The target is a site-specific DNA-methyltransferase (adenine-specific) from Cytophagales.

Target sequence: MEALNLPAFGYKIKKTEGKTWIFDAIRKKYLVLTPEEWVRQHFLNYLIQHLHYPKGLIAPERGTTYNTLAKRTDICVYNTAGKVQLLVECKASSVKISADTVQQATTYNQKIKAPFVVLTNGLEHFCWQVDFANLTTIPLTDIPKYPQL

Starting minibinder sequence: MTVEEMVAGLTERDALQVLFILSFIPSMSDETFSALFKAHGEANSLEDFKKILVRVILEALTPEDQRRLVRNWESFLRMRRRREGLEGGRNR

Predicted complex (target, then binder):
């Protein structure tokens, strides 16, 4: 897998059934390693180890609501009220971030209504703070650290 | 700053950020927004896209939404400038 603009970490890989698998510490199981999954696993590690997000607030499920919001390409971080606080859209590093990927992220967040959105291909990262009540959006230079004391 | 000044200063990365911001502005119709995304993908240069972007902002957005867009972008620029500020006394 290609080198990313994300911190290296001690990932666990196994090869079986003609496929390569990577361990997902949130789901506590191995997932098929794809270029997109490579980005997602690095970003998960970044959230947990460098931005200090508790694993318990990231998928996997804390109830059926969390499970219905989780997607293969997404990372959802929940607040303590069970609502999505940070939505991360992950793309493979070979996917150029473009108007099309931005449009996909905006369309999806119209449904999720997360106040913080990240779009990443593991090489470039974009972050926005979205206030649906006041119809304002502010781009951020950095992804917020947990809990922003 | 003016809309023209804001757009003139955008990098390619900045243009993508502004497109995200525009998606949440009430006076931007879905049709206009979709056309703007397509224009970005088809433009021969950033500067050609910027001409289209200025026109769309001035023609499609209400004066209030134009002011909100510019103020939000100015806030981001202040944040970025602060982050990029000299770190000499701390780390070097």
């Amino acid at each position: 897998m290609e080198a990313l603009n994300l911190p290296a970490f001690g990932y666990k890989i196994k090869k079986t059934e003609g496929k390569t698998w990577i361990f997902d510490a949130i789901r506590k199981k191995y997932l098929v390693l794809t270029p997109e999954e490579w980005v997602r696993q690095h970003f998960l590690n970044y959230l947990i180890q460098h931005l200090h997000y508790p694993k318990g607030l990231i998928a996997p499920e804390r109830g059926t609501t969390y499970n219905t919001l989780a997607k293969r390409t997404d990372i959802c971080v929940y607040n303590t009220a069970g609502k999505v606080q940070l939505l991360v859209e992950c793309k493979a590093s070979s996917v150029k971030i473009s108007a099309d990927t931005v449009q996909q992220a905006t369309t999806y967040n119209q449904k999720i209504k997360a106040p913080f959105v990240v779009l990443t291909n593991g090489l470039e990262h974009f972050c926005w703070q979205v206030d649906f009540a006041n119809l304002t959006t502010i781009p951020l230079t950095d992804i917020p650290k947990y809990p922003q004391l | 700053m003016t809309v023209e000044e804001m757009v003139a200063g955008l990098t390619e990365r900045d243009a993508l950020q502004v497109l995200f911001i525009l998606s949440f502005i009430p006076s931007m119709s879905d049709e206009t927004f979709s056309a703007l995304f397509k224009a970005h993908g088809e433009a021969n240069s950033l500067e050609d896209f910027k001409k289209i972007l200025v026109r769309v902002i001035l023609e499609a957005l209400t004066p209030e939404d134009q002011r909100r867009l510019v103020r939000n972008w100015e806030s981001f620029l202040r944040m970025r400038r602060r982050r990029e500020g000299l770190e000499g006394g701390r780390n070097r």

All structures and effects on binding here were computed, not measured, and reflect how favorable each predicted interface looked.

## Variant 1: L16→S

In the starting design, the first incumbent, L16 on binder helix 2 nestled against target residues I97, S98, V102 and F126. With L16→S, predicted binding was much weaker, and the change was dropped. The binder could no longer be placed reliably on the target. Serine was probably too small and polar to cover this largely hydrophobic patch.

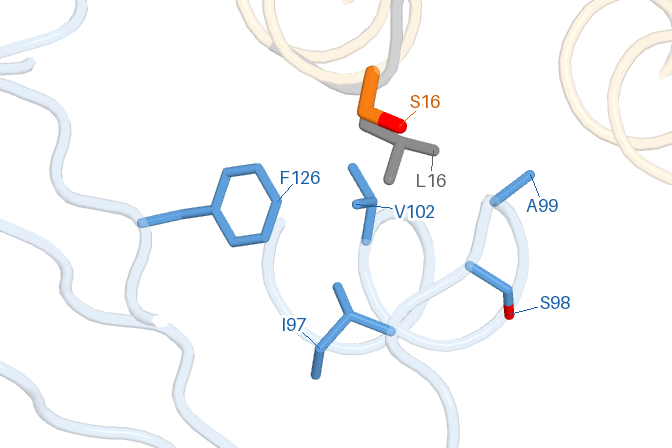
L16→S overlaid on the incumbent's pose near target I97, V102 and F126, with the old side chain gray, the new one orange and target residues blue. Here and below, any dashes link polar atoms that lie close in one sampled model; the text goes by what most predictions agree on, which may be fewer bonds.

## Variant 2: R13→F

Also on helix 2, binder R13 hydrogen-bonded to the backbone of target H125 and lay against F126. R13→F was predicted to destabilize the complex severely, so arginine stayed. No dependable binding position emerged. An aromatic ring might seem a natural partner for target F126, but it apparently could not replace a long, flexible, positively charged side chain.

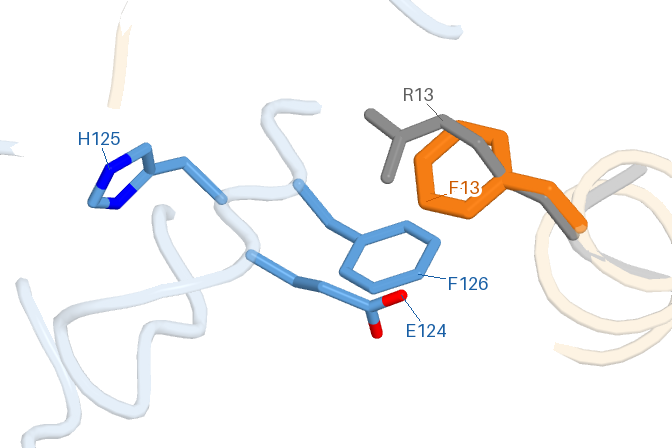
R13→F superimposed on the incumbent's pose, beside target E124, H125 and F126.

## Variant 3: R13→Q

R13→Q put a neutral amide in place of the same arginine, next to target H125 and F126. This change was expected to reduce affinity sharply and was set aside. Again the binder's placement was uncertain. Since glutamine can donate hydrogen bonds, polarity alone seemed insufficient, and the missing charge or reach may have mattered.

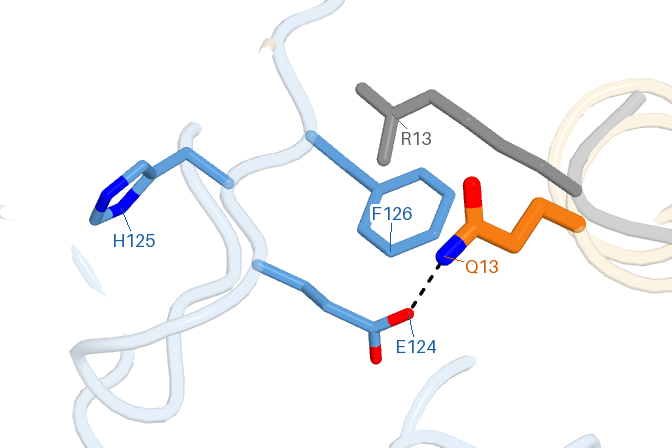
R13→Q with target E124, H125 and F126.

## Variant 4: F20→Y

Binder F20 projected from helix 2 among target V102, T106, V117, W128, V130 and T137. F20→Y, which added a hydroxyl to the ring, was predicted to be harmful and was not kept. Tyrosine picked up target A105 but lost V117 and V130, while binder Q17 lost its hydrogen bond to target W128. The mostly nonpolar pocket likely accommodated the hydroxyl poorly, since burying a polar group is costly without a partner.

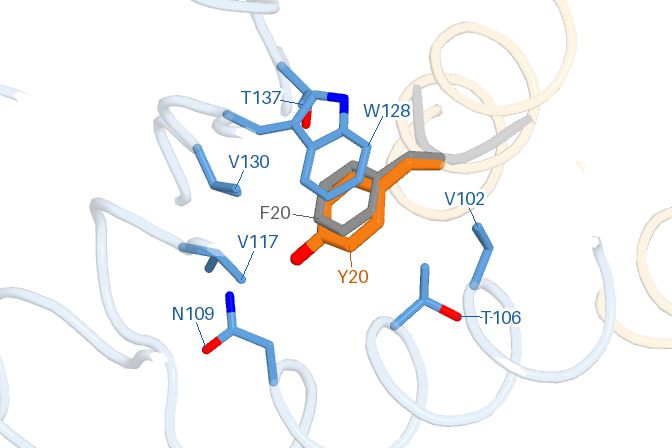
F20→Y among target V102, T106, V117, W128, V130 and T137.

## Variant 5: S75→T

S75, on binder helix 5, had no consistent contact with the target. Predicted binding was stronger with S75→T, and this variant became the incumbent. Threonine touched target I138, plausibly because its extra methyl group offered some nonpolar surface. Elsewhere, binder N72 came to rest on target T137 and I138, and binder S23 gained a backbone hydrogen bond to target Q110.

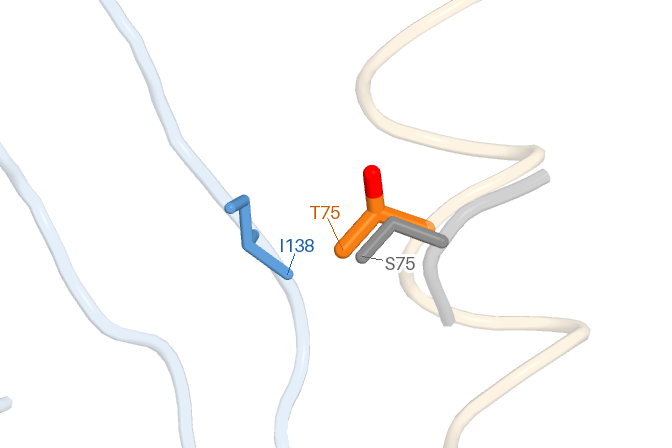
S75→T next to target I138.

## Variant 6: R80→K

Farther along helix 5, binder R80 leaned on target T141. R80→K left predicted binding about the same, and the incumbent stood. Lysine only grazed T141, and binder R68 lost its contact with target T136. Neither contact appeared to contribute much.

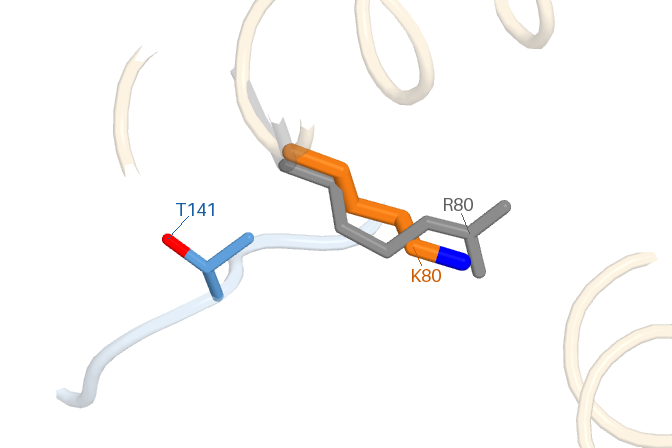
R80→K beside target T141.

## Variant 7: S23→A

On helix 2, binder S23 touched target T106 and made a backbone hydrogen bond to Q110. S23→A was expected to enhance affinity, and it joined T75 in the incumbent. Alanine kept both interactions, while binder R68 gained a hydrogen bond to the backbone of target L135. A small shift in how the binder sat may have helped, but the unchanged contacts at position 23 did not explain the gain.

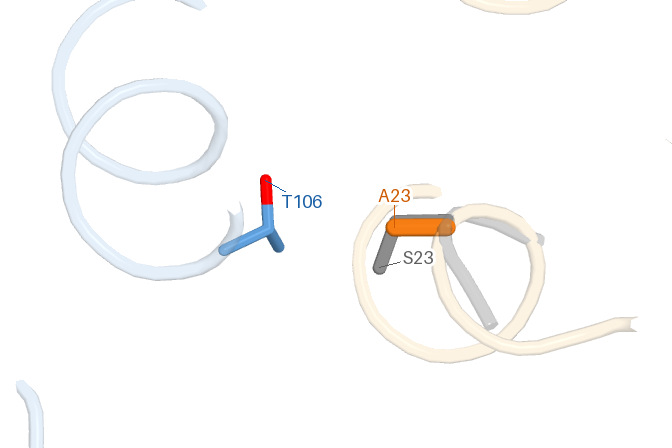
S23→A beside target T106.

## Variant 8: L16→E

In the incumbent, binder L16 contacted target I97, S98, A99, V102 and F126. L16→E introduced a negative charge there and was predicted to be very harmful, so leucine remained. The modelled complex was too uncertain to read new contacts from. A carboxylate would probably have to shed water against this greasy surface with little in return.

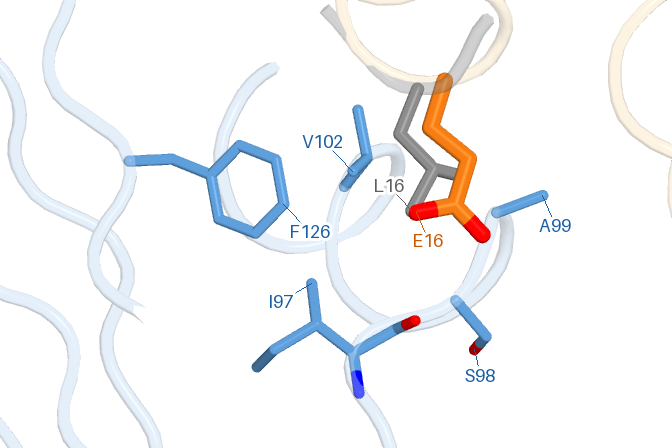
L16→E laid over the incumbent's pose, with target I97, S98, A99, V102 and F126.

## Variant 9: L16→R

L16→R placed a long, positive side chain where the binder's leucine met the same target patch around I97, V102 and F126. Predicted binding was far weaker, and the change was discarded. This variant also lacked a trustworthy docked position. With serine and both charges faring badly, the site most likely required a hydrophobic side chain.

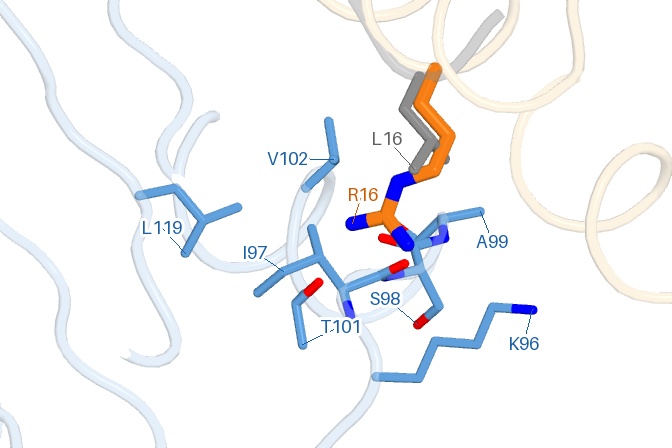
L16→R overlaid on the incumbent's pose, near target K96, I97, V102 and L119.

## Variant 10: F37→V

F37, on binder helix 3, lay across target A99, D100 and Q103. The change F37→V was predicted to stabilize the complex and was carried forward with A23 and T75.

Valine retained those target neighbors. In addition, binder L19 reached target A99, binder F33 met target Q103, and binder S34 formed a hydrogen bond with that same glutamine. The bulky ring may have acted as a spacer, and a smaller side chain could have let the surrounding residues settle against the target helix.

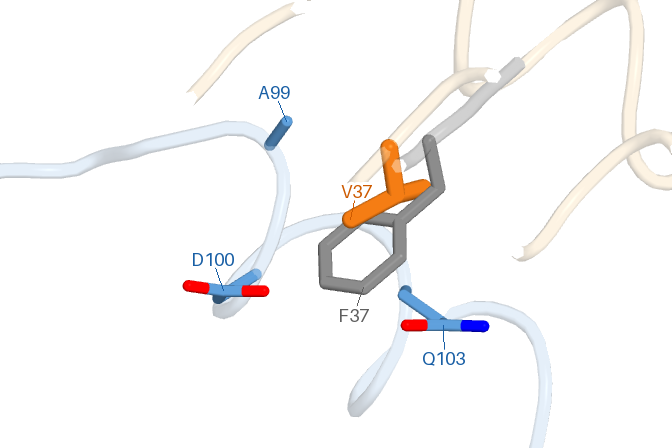
F37→V facing target A99, D100 and Q103.

## Variant 11: N72→Q

Binder N72, on helix 5, touched target T136, T137 and I138 and hydrogen-bonded to the T137 backbone. Lengthening it through N72→Q was predicted to be harmless but no help, so asparagine stayed. Glutamine made the same interactions, although binder R68 no longer rested against target L135. Either amide seemed able to reach this strand's backbone.

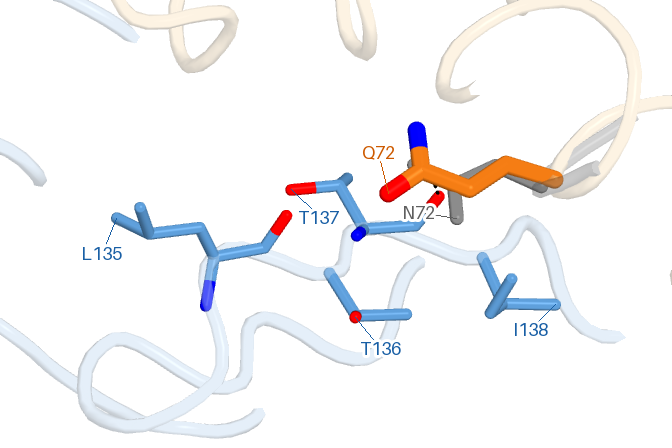
N72→Q along target L135, T136, T137 and I138.

## Variant 12: R13→K

Binder R13 still lay against target F126 and bonded to the H125 backbone. R13→K was expected to leave affinity essentially unchanged, and the incumbent was retained. Lysine kept the F126 contact but not the hydrogen bond, and binder Q17 lost a backbone hydrogen bond to target W128.

Set beside phenylalanine and glutamine, this result suggested that a long, positive side chain mattered more than the bond to H125. Nearby target E124 might favor that charge, though no salt bridge was seen.

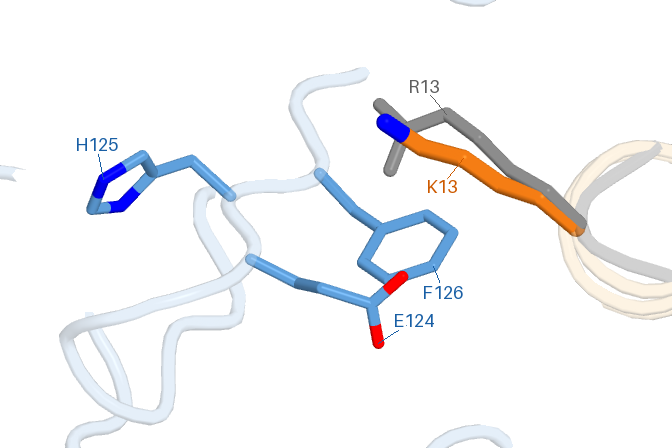
R13→K near target E124, H125 and F126.

## Variant 13: A23→G

Binder A23 touched target T106 and had a backbone hydrogen bond to Q110. A23→G removed its methyl group, with little effect on predicted binding, and was not adopted. The T106 contact disappeared while the hydrogen bond survived, implying that the methyl's contact was dispensable.

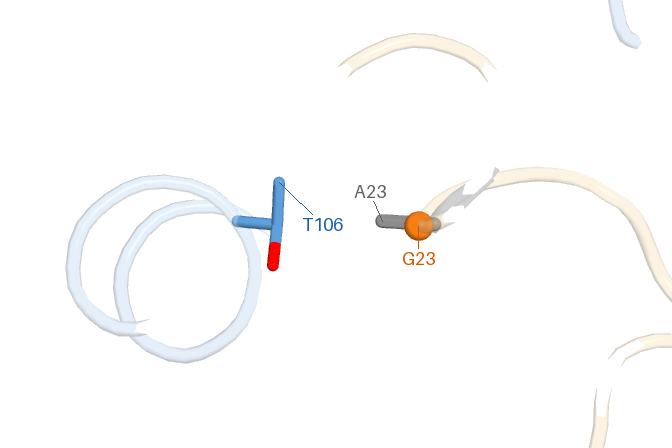
A23→G next to target T106.

## Variant 14: T75→L

T75→L enlarged the binder residue on helix 5 that touched target I138. The complex was predicted to be about as stable as before, so threonine remained. Leucine also met I138 and found no further partners. Some nonpolar contact here seemed useful, but extra bulk brought no evident return.

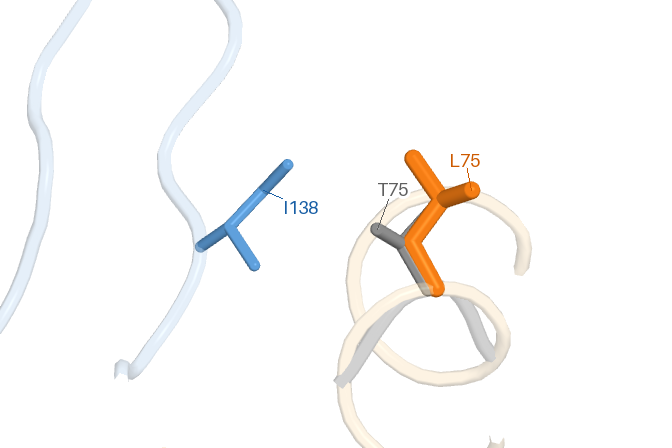
T75→L beside target I138.

## Variant 15: I21→S

Binder I21, on helix 2, sat against target T137 and P139. I21→S was predicted to be roughly neutral, leaving the incumbent in place. Serine kept only T137, and binder N72 lost its contacts with target T136 and T137, including the backbone hydrogen bond. The contacts did not explain why these losses cost so little, though this area may simply carry less of the interface.

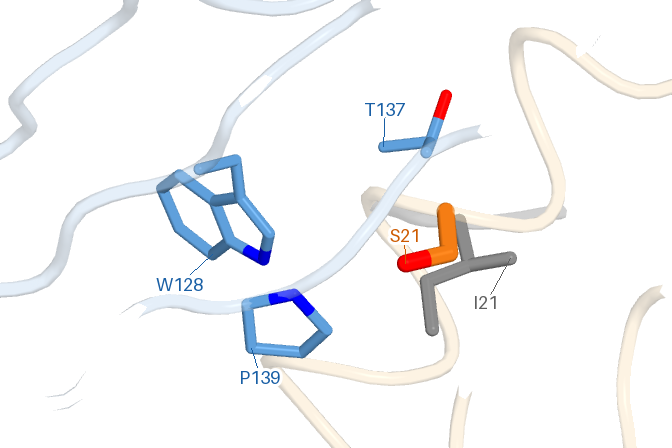
I21→S with target W128, T137 and P139.

## Variant 16: H40→R

On helix 3, binder H40 contacted target A99. Predicted binding was neither clearly stronger nor weaker after H40→R, and histidine was kept. Arginine touched the same alanine and formed no salt bridge, so its charge presumably had little to contribute.

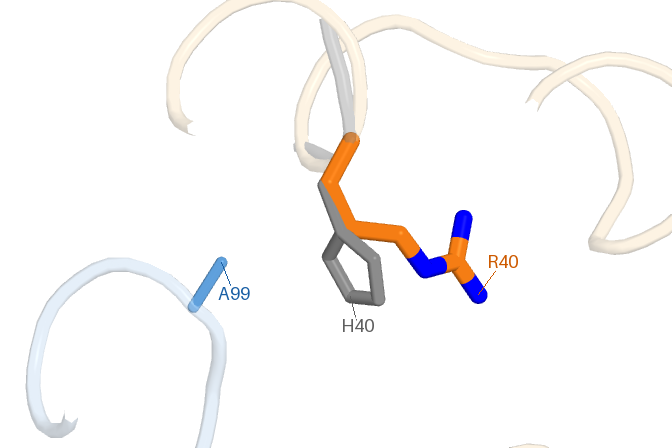
H40→R near target A99.

## Variant 17: S34→Q

Binder S34, also on helix 3, was hydrogen-bonded to target Q103. S34→Q made no appreciable difference to expected affinity and was not carried forward. The new glutamine merely brushed Q103, suggesting that the serine's hydrogen bond was not essential to the earlier gain from F37→V.

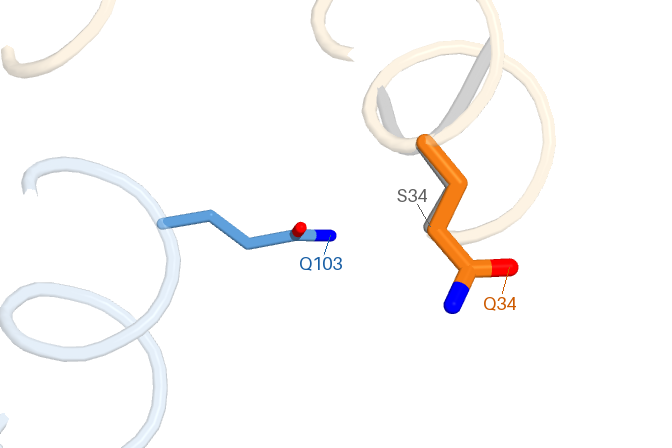
S34→Q facing target Q103.

## Variant 18: A23→H

A23→H put an imidazole ring where the binder's alanine touched target T106 and made its backbone bond to Q110. The change was predicted to be harmless, without displacing the incumbent. Histidine preserved those interactions, added a hydrogen bond to T106 and rested against Q110. The cost of stripping water from the polar ring may have offset the added contacts.

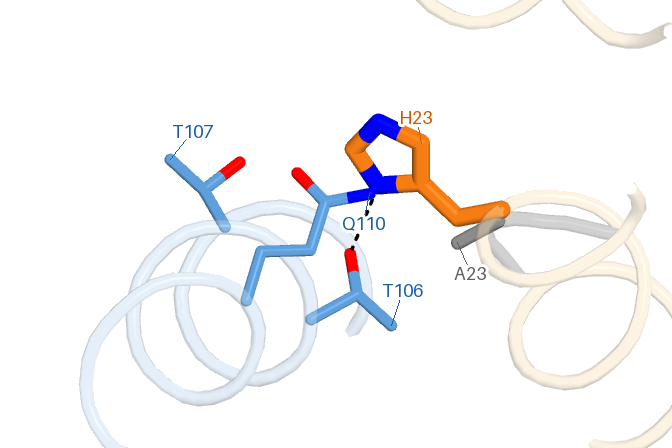
A23→H with target T106, T107 and Q110.

## The final design

The best design overall was variant 10, which combined S23→A, F37→V and S75→T. Its predicted binding was much stronger than that of the starting design, and its interface was modelled with confidence.

Final sequence: MTVEEMVAGLTERDALQVLFILAFIPSMSDETFSALVKAHGEANSLEDFKKILVRVILEALTPEDQRRLVRNWETFLRMRRRREGLEGGRNR

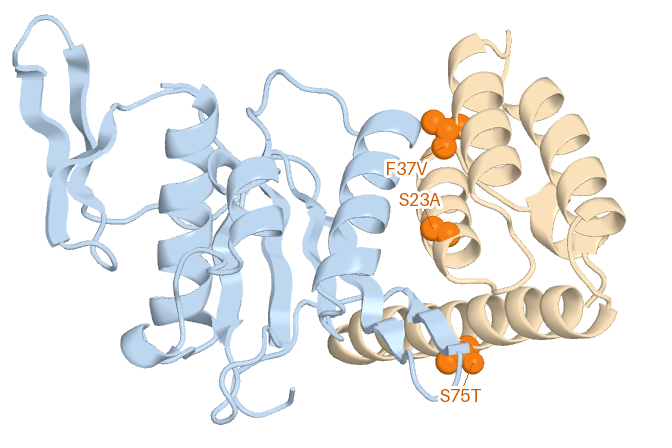
The whole final complex, with the target pale blue, the binder pale orange and the changed side chains A23, V37 and T75 as orange spheres.

## What this target wants from a binder

The predictions favored an interface anchored by binder helix 2. Position 16 needed a hydrophobic side chain such as leucine against target I97, V102 and F126. Position 20 preferred phenylalanine in the pocket lined by target V117, W128 and V130. Position 13 called for a long, positive residue, either arginine or lysine, beside target H125 and F126.

Around that core, the predictions favored compact valine at binder position 37, facing target A99 and Q103, and threonine or leucine at binder position 75 to reach target I138. Alanine beat serine at position 23, where glycine and histidine later did about as well as alanine. Binder positions 21, 34, 40, 72 and 80 each tolerated the one substitution tried, without benefit.

For predicted binding, the things to avoid were serine or a charge at position 16, a neutral residue at 13, a ring hydroxyl at 20 and a bulky aromatic at 37.